The binder covered a broad, largely hydrophobic surface of a Streptomyces NADPH-dependent FMN reductase, formed by several strands and the helices beside them, with charged residues along one rim. Every structure and outcome below was computed rather than measured, so each statement about binding is a prediction.

Target sequence: MSRRSGGGCCRHGRVRGELIDSFDGFVFLVPEYNHSFPGALKNALDYVYREWNDKAAGIISYGGWAAGVRAAEALRLVLAELQVATVRARPTISTHPSFSTGAYVPQEGIDTAVHGMLDQVTAWSGALRGVREARTQKAMAA

Starting sequence of the 89-residue minibinder: RLVAALIMYLHPFDDGEKDKEEIKKFKDLLSKLILKFIKFLMEFLAKEEKGDGDEEEIEEEFEEMFEEIREELEEELELLRELEEKDED

The predicted pose of the binder on its target:
Amino acid sequence: MSRRSGGGCCRHGRVRGELIDSFDGFVFLVPEYNHSFPGALKNALDYVYREWNDKAAGIISYGGWAAGVRAAEALRLVLAELQVATVRARPTISTHPSFSTGAYVPQEGIDTAVHGMLDQVTAWSGALRGVREARTQKAMAA
Amino acid sequence: RLVAALIMYLHPFDDGEKDKEEIKKFKDLLSKLILKFIKFLMEFLAKEEKGDGDEEEIEEEFEEMFEEIREELEEELELLRELEEKDED
Repeated sequence: MSRRSGGGCCRHGRVRGELIDSFDGFVFLVPEYNHSFPGALKNALDYVYREWNDKAAGIISYGGWAAGVRAAEALRLVLAELQVATVRARPTISTHPSFSTGAYVPQEGIDTAVHGMLDQVTAWSGALRGVREARTQKAMAA
Repeated sequence: RLVAALIMYLHPFDDGEKDKEEIKKFKDLLSKLILKFIKFLMEFLAKEEKGDGDEEEIEEEFEEMFEEIREELEEELELLRELEEKDED
């Protein structure tokens, strides 16, 4: 697999790269493993680079009492390197109080939190699409 | 083990109130699907904590739910794409 600049291409991940490239924004729902996000997610993020660039994302985390916030912050650093703008709204789910009855009981406010996050993601996704379109127009004129 | 990523496609029809209304409908659908996915994932985790589940059966249930959500998102994306193609004609 080659990651050289001029023709950068992930051969075995080609279909996945085209799918990522087609989106303007993402929502990540992540657990916390060992104070970070899962290695499988990191591996997926590492397959391509350009396809992530100049897009928006929201992060929803879950875990025990800390509700996965350490994993969310670790993911934010990786997404920043991929030039993905993560919005400030970040819903969290703590499984301990949510499972107190032996079954899932949604925490109060989760609906509003997700709607608020999506408002920010869609706004930023639209703005960053403009950034990508301007870059393409400039490259064609050169 | 459990890695989830929802990928959202937003095609901005930035030409007035019609585009804003379609974007709002898309956001409401996406919010509904995200909350549905959260509910299924949390119910799955609650079963695993109680020890009620057959691991293979739980994995099959999770994959089926994930595919259902993905299919609903793809249907909405195709509808938005069709609207874009009509506007260009």

At the start, the binder's first helix made most of the contacts. Its Leu30, Ile34, Leu35 and Ile38 lay against target Val27, Ile60, Ile93, Ile110, Val114 and Leu118, while its Met42 met target Tyr62, Phe99 and Tyr104. Binder Lys27 formed a salt bridge with target Asp119. Each trial made replacements in the best binder so far, the incumbent, and was compared with it.

## Trial 1: L6R

For binding to the target, L6R was predicted to be of little consequence. Leu6, in the binder's strand, had only grazed target Phe26 and Val27. In a shifted pose, the arginine rested against target Cys9 and Phe28, while binder Met42 lost target Phe99. Gain and loss may have cancelled, and the starting design remained the incumbent.

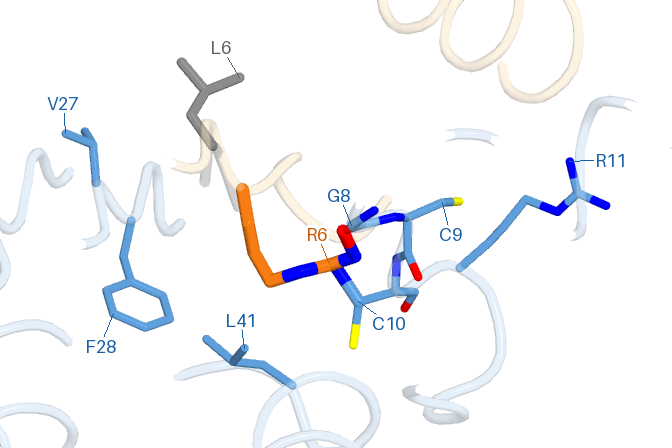
L6R near target Cys9, Val27 and Phe28, with the old side chain in gray, the new one in orange and target residues in blue. Each close-up shows one of several predicted models, with close polar atoms joined by dashes; only those that persist from model to model count as bonds in the text.

## Trial 2: S31V, E43D, A46R, K50G

The modelled interface with S31V, E43D, A46R and K50G was likely worse than the incumbent's. The original residues, all in the first helix, had touched target His115 and the stretch from Phe99 to Tyr104. The variant could not be placed reliably, leaving its contacts unknown. Arginine may have crowded the alanine's site beside target Phe99 and Ala103, but no replacement was isolated, and none was kept.

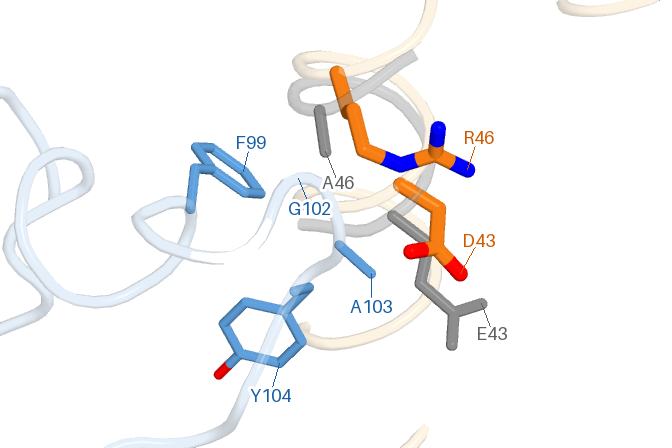
A46R and E43D beside target Phe99, Gly102, Ala103 and Tyr104.

## Trial 3: L6Y, I7F, Y9W, P12N

Relative to the incumbent, L6Y, I7F, Y9W and P12N gave a roughly equivalent predicted binder. The original strand and loop residues had made marginal contact at most. Binder Phe7 now leaned on target Phe26, but the other new side chains merely brushed the surface. The extra aromatic bulk apparently found little to bury itself against, and the incumbent stayed.

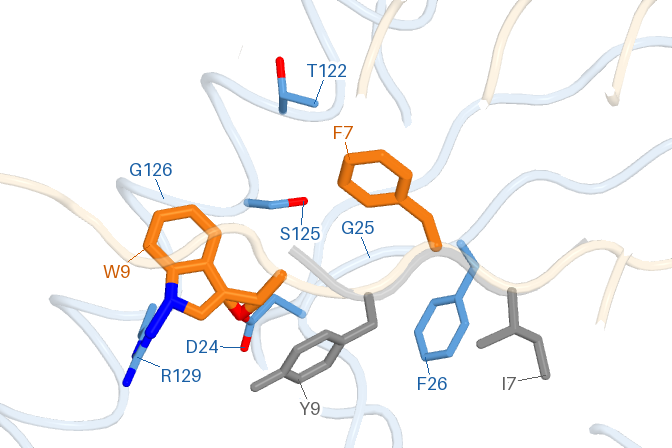
I7F and Y9W with target Asp24, Phe26, Ser125 and Arg129.

## Trial 4: V3L, M8E, L35Q

In the screen, V3L, M8E and L35Q were predicted to weaken binding. Binder Val3 had lacked a steady partner, binder Met8 had skimmed target Phe23 and Asp24, and binder Leu35 had sat against target Ile110, Asp111 and Val114. No dependable pose emerged. A glutamate near an aspartate, or a polar amide on a mostly hydrophobic patch, could have been responsible. The set was dropped.

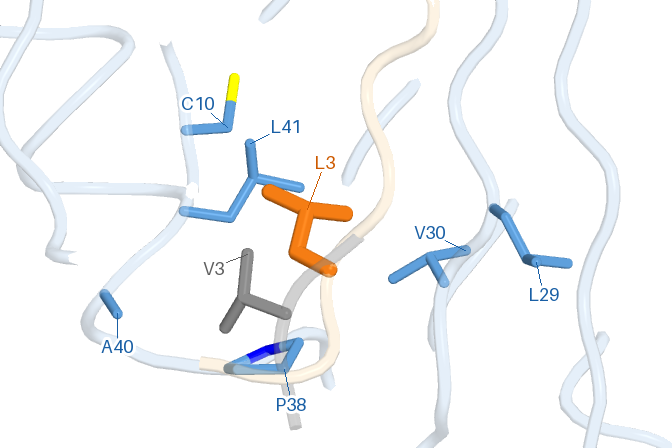
V3L with target Leu29, Val30, Pro38 and Leu41.

## Trial 5: A4R, L41P, M42F, K50I

For predicted binding, A4R, L41P, M42F and K50I were very harmful. Binder Leu41 and Met42 had shared target Tyr62, while binder Ala4 had grazed target Leu29 and binder Lys50 had touched target Gly102. The variant had no trustworthy pose and was discarded. Proline within a helix breaks backbone hydrogen bonding, which made L41P a plausible but unproven cause.

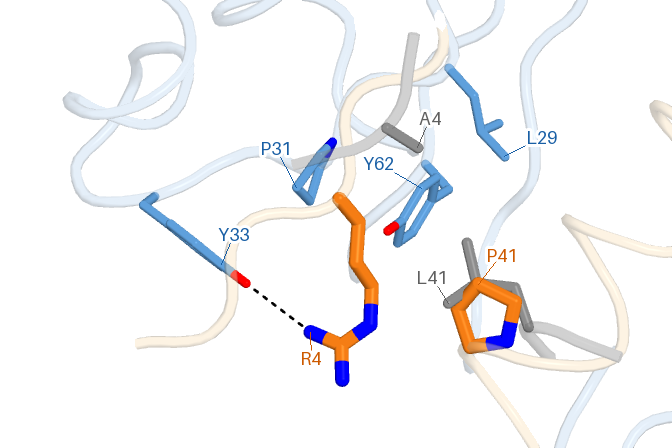
A4R and L41P near target Leu29, Pro31, Tyr33 and Tyr62.

## Trial 6: E49M

The computed interface with E49M was likely on a par with the incumbent's. Glu49, late in the binder's first helix, had scarcely reached target Phe99, whereas methionine lay against the ring. Methionine generally suits aromatic neighbours, but this contact may have been too peripheral to matter. It was not retained.

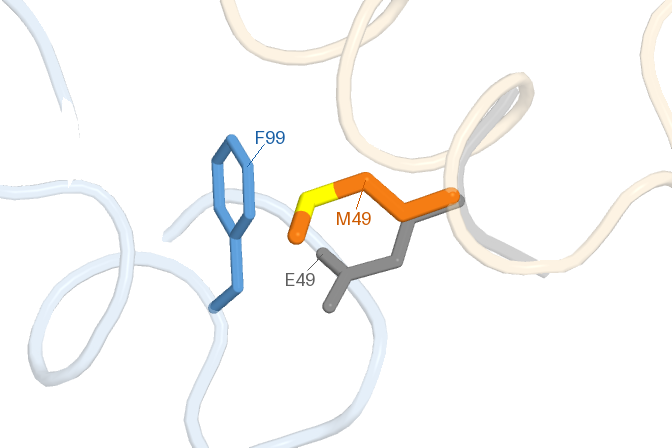
E49M beside target Phe99.

## Trial 7: V3Q, D28I, I34V, L35K

Compared with the incumbent, V3Q, D28I, I34V and L35K made a far poorer predicted binder. Binder Val3 and Asp28 had contributed little contact, but Ile34 and Leu35 had covered the hydrophobic patch around target Val114. Shortening one and charging the other probably undermined that packing, although no reliable pose was available to show it. The incumbent stood.

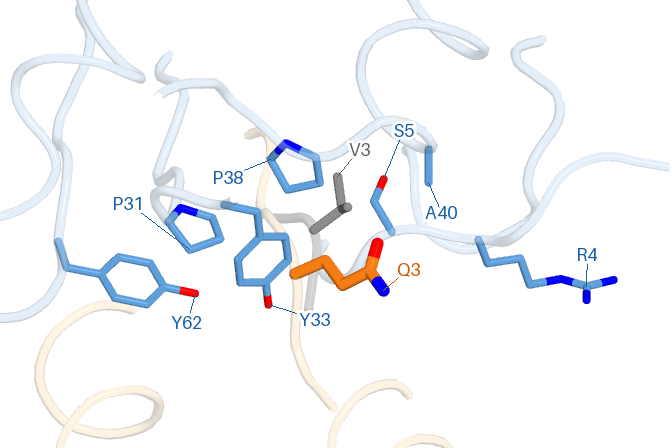
V3Q with target Pro31, Tyr33 and Pro38.

## Trial 8: I7Y, M8A, M42L, K50M

Together, I7Y, M8A, M42L and K50M were predicted to weaken binding greatly. Binder Ile7 and Met8 had lightly touched the target between Phe23 and Val27, while binder Met42 had occupied the aromatic cluster and binder Lys50 had met target Gly102. Branched leucine may fit that cluster less well than flexible methionine, but the variant's placement was too uncertain to assign a cause. Nothing was carried forward.

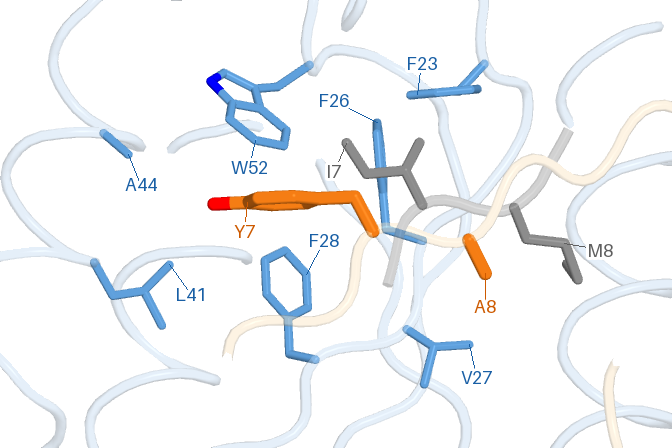
I7Y and M8A near target Phe23, Phe26, Val27 and Phe28.

## Trial 9: I7A, D28I, K39M

For binding, I7A, D28I and K39M were computed to be harmful. All three original residues had made only glancing contacts. In a shifted pose, binder Ala7 met target Phe23 and Phe26, binder Met39 met target Tyr104 and Pro106, and binder Ile28 had no steady partner. The strand also gained backbone hydrogen bonds to target Asp24. These gains did not explain the decline, and the set was dropped.

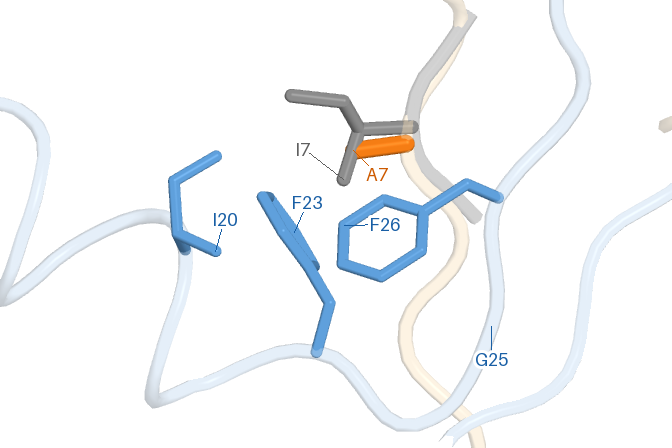
I7A with target Ile20, Phe23, Gly25 and Phe26.

## Trial 10: Y9A, P12A, L30F, A46V

The modelled interface with Y9A, P12A, L30F and A46V was likely better than the incumbent's. Binder Ala9 settled against target Phe23 and Phe26, where tyrosine had made little contact. In the following loop, Ala12 formed backbone hydrogen bonds to target Asp24 and Arg129; proline, which lacks an amide hydrogen, had held no steady contact. Binder Phe30 kept the leucine's contact with target Leu118, and binder Val46 added target Ser98 and Gly102 to the alanine's partners.

The pose shifted, pairing the backbone of binder Leu6 with target Leu29, although binder Met42 lost target Tyr62 and Phe99. Closer seating of the strand may explain the gain, but no single replacement could be credited. All four entered the incumbent.

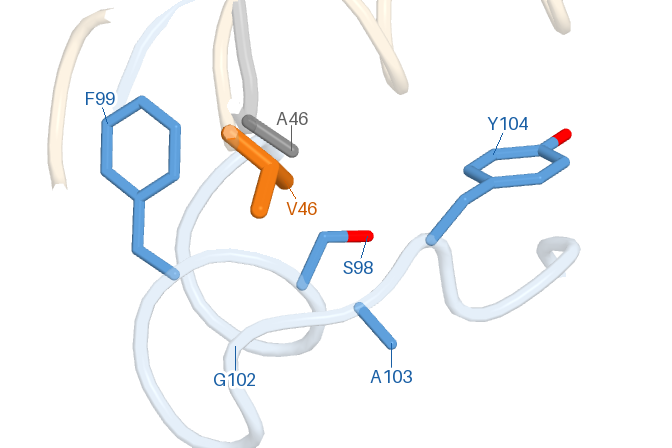
A46V among target Ser98, Phe99, Gly102 and Ala103.

## Trial 11: I7F

Relative to the new incumbent, I7F made a poorer predicted binder. Binder Ile7 had nestled against target Phe26, Phe28 and Leu41. Phenylalanine kept both rings but exchanged target Leu41 for Ile20, and the pose moved, costing binder Ala4 its backbone hydrogen bond to target Tyr62. The same replacement had been tolerated within trial 3, perhaps because the strand was then more loosely seated. Isoleucine stayed.

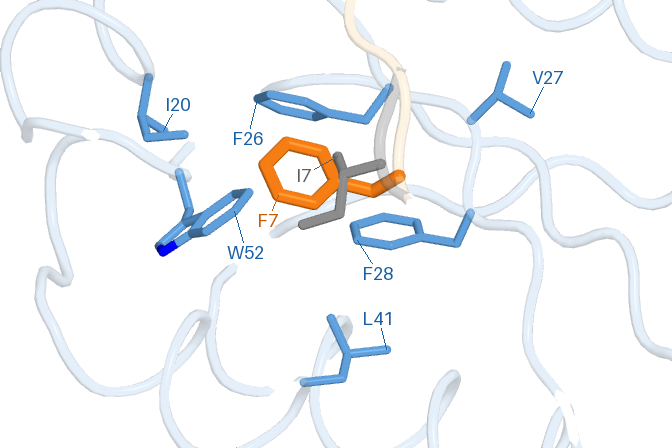
I7F among target Ile20, Phe26, Phe28 and Leu41.

## Trial 12: L6A, S31G, K50E

In the screen, L6A, S31G and K50E were predicted to leave binding about unchanged. Binder Ala6 preserved the backbone hydrogen bond with target Leu29, which needs no large side chain. The helix replacements gave up hydrogen bonds to target His115 and Gly102, while binder Leu10 gained target Phe26. Those bonds were apparently dispensable or compensated. The incumbent was unchanged.

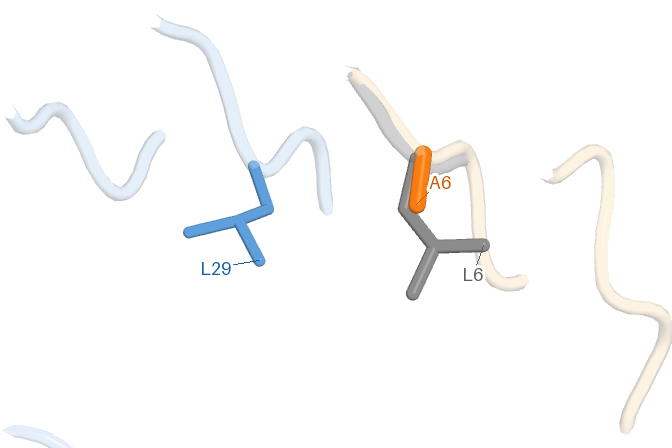
L6A beside target Leu29.

## Trial 13: D14Q, I34Y, E43V

For expected binding, D14Q, I34Y and E43V were severely harmful. Binder Asp14 had formed a salt bridge with target Arg129, binder Ile34 had fitted against target Val114 and Leu118, and binder Glu43 had touched target Tyr104. The variant found no convincing pose and was discarded. Losing the charge pair and forcing tyrosine into an aliphatic site were both plausible causes.

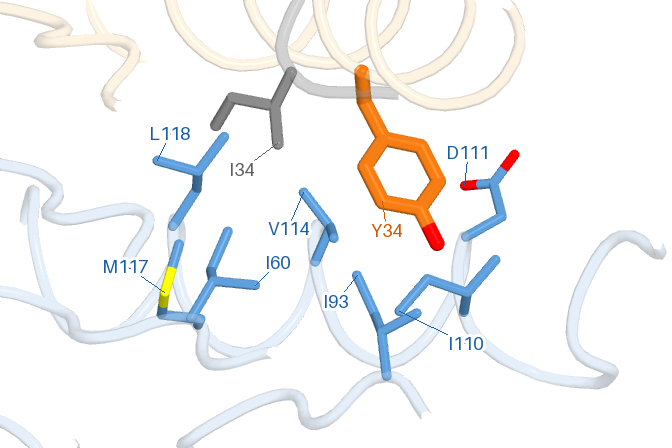
I34Y, with the variant laid onto the earlier design's pose, near target Ile60, Val114 and Leu118.

## Trial 14: L6A, L41G, R70Q

The computed interface with L6A, L41G and R70Q was likely better than the incumbent's. Binder Ala6 kept its backbone bond to target Leu29 and now also packed against it. Binder Gly41 surrendered the leucine's contacts with target Leu29 and Tyr62. In the second helix, Gln70 brushed target Cys9, where arginine had lacked a steady partner.

As the pose shifted, binder Val3 gained target Tyr33 and Pro38, and binder Met8 gained target Leu29, although some first-helix contacts were lost. Removing bulk may have let the strand settle closer, though L6A had brought no net gain within trial 12. All three were carried forward.

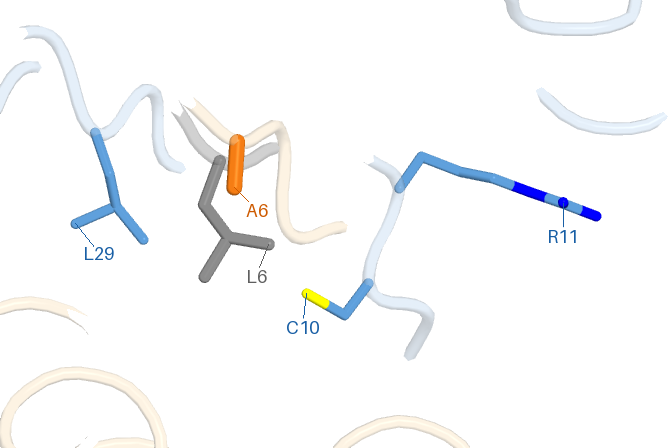
L6A with target Cys10, Arg11 and Leu29.

## Trial 15: A12K

Against the incumbent, A12K made a much poorer predicted binder. Lysine lost the alanine's backbone hydrogen bonds to target Asp24 and Arg129 and placed a positive charge close to that arginine. The pose shifted, and even the distant backbone bonds from binder Ala4 and Ala6 disappeared. Repulsion and added bulk probably unseated the strand, and alanine was retained.

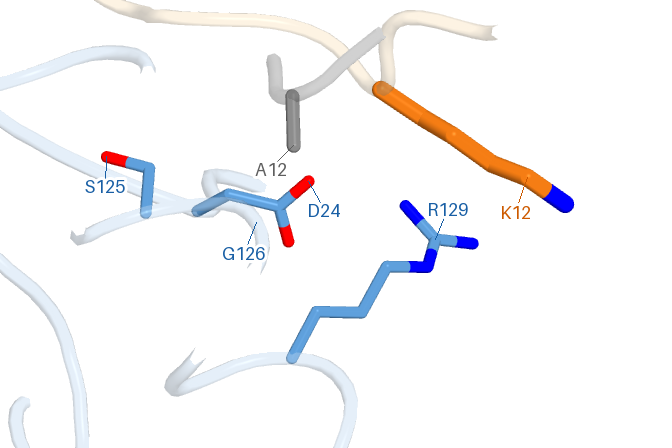
A12K beside target Asp24, Ser125, Gly126 and Arg129.

## Trial 16: M42Y

The M42Y replacement was predicted to weaken binding. Binder Met42 had reached target Tyr62, Ile93, Thr95, Phe99 and Tyr104. Tyrosine added a hydrogen bond to target Ser100 but lost Tyr62 and Phe99, and binder Glu43 and Val46 also parted from target Phe99. The rigid ring apparently followed this pocket less well than methionine, which stayed.

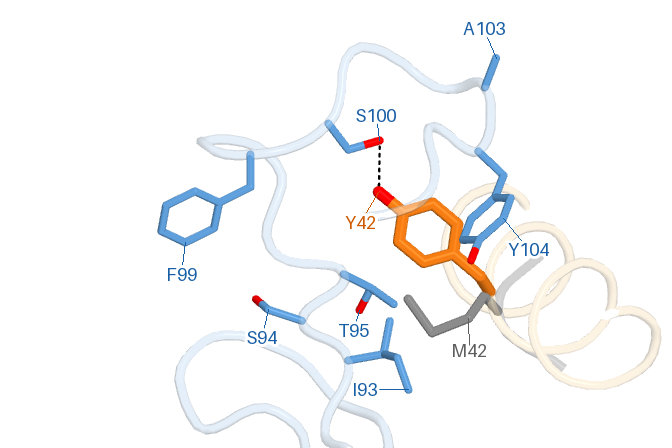
M42Y among target Ile93, Thr95, Phe99, Ser100 and Tyr104.

## Trial 17: F66M

For binding to the target, F66M was predicted to be beneficial. Phe66, in the binder's second helix, had touched target Cys10 and Arg11, whereas methionine touched only Cys10. Elsewhere, binder Ile34 exchanged target Val27 for Leu29 and Ile60, binder Ile38 gained target Tyr62, and binder Ser31 lost target His115. The local contacts did not explain the gain, which may have come from this repacking. Met66 joined the incumbent.

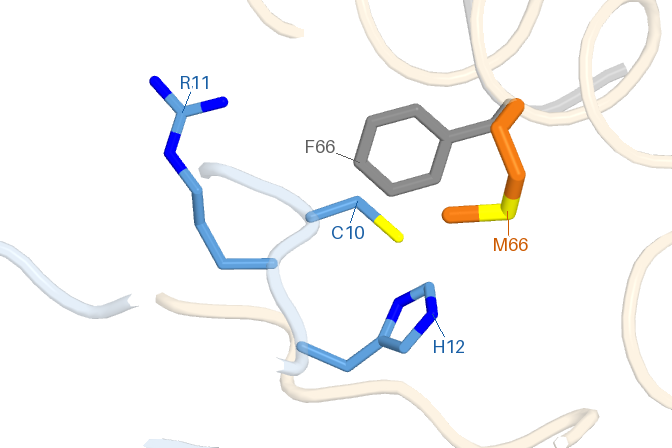
F66M beside target Cys10, Arg11 and His12.

## Trial 18: V3Q, A4P, A5T, K27R

The modelled interface with V3Q, A4P, A5T and K27R was likely better than the incumbent's. In the binder's opening loop, Gln3 added target Tyr33 to the valine's contact with Pro38, and binder Pro4 preserved the backbone bond to target Tyr62. Where alanine had hardly touched, binder Thr5 hydrogen-bonded to the backbone of target Leu29 and rested on Pro38. Binder Arg27 kept the salt bridge with target Asp119 while lying along His115 and Leu118. These additions plausibly outweighed lost hydrogen bonds to target Asp111 and His115. All four were kept, their separate contributions unresolved.

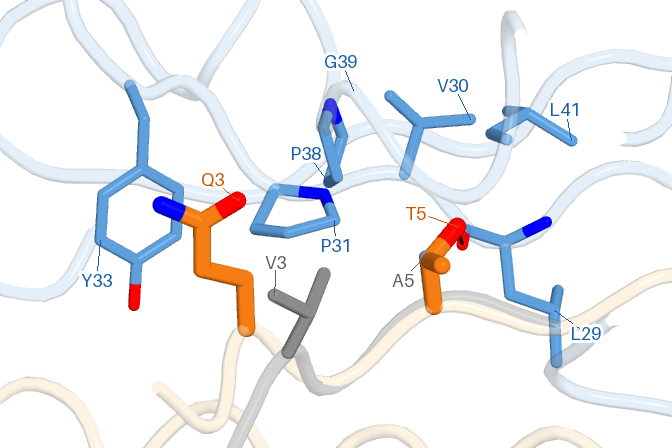
A5T and V3Q near target Leu29, Pro31, Tyr33 and Pro38.

## The resulting design

The trial 18 design was the overall best, with predicted binding far better than the start's. It carried V3Q, A4P, A5T, L6A, Y9A, P12A, K27R, L30F, L41G, A46V, F66M and R70Q.

Final sequence: RLQPTAIMALHAFDDGEKDKEEIKKFRDLFSKLILKFIKFGMEFLVKEEKGDGDEEEIEEEFEEMMEEIQEELEEELELLRELEEKDED

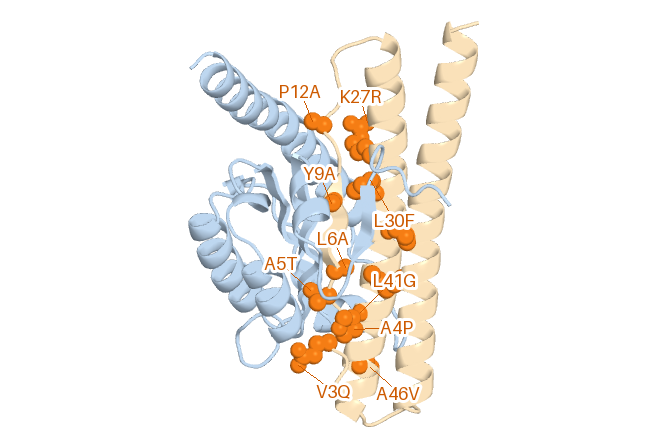
The whole final complex, with the target in pale blue, the binder in pale orange and side chains that differ from the start as orange spheres.

## What the target wants

The predictions favored a binder strand, positions 6 to 10, whose backbone paired with the target on both sides, along Cys9 to Arg11 and Asp24 to Leu29. The best designs had alanine at binder positions 6, 9 and 12, isoleucine at 7, and Asp14 opposite target Arg129. Once the strand was seated, phenylalanine at 7 and especially lysine at 12 were disfavored.

Along the binder's first helix, the predictions favored keeping aliphatic residues at 34, 35 and 38, flexible methionine at 42, and a positive charge at 27 facing target Asp119. In the second helix, methionine was preferred to phenylalanine at 66. Binder Thr5 and Gly41, like most retained replacements, had support only in combination. Tyrosine at binder position 42 was disfavored on its own, and the combined trials suggested also avoiding proline within the first helix, resizing binder Ile34, or putting a polar or charged side chain at 35.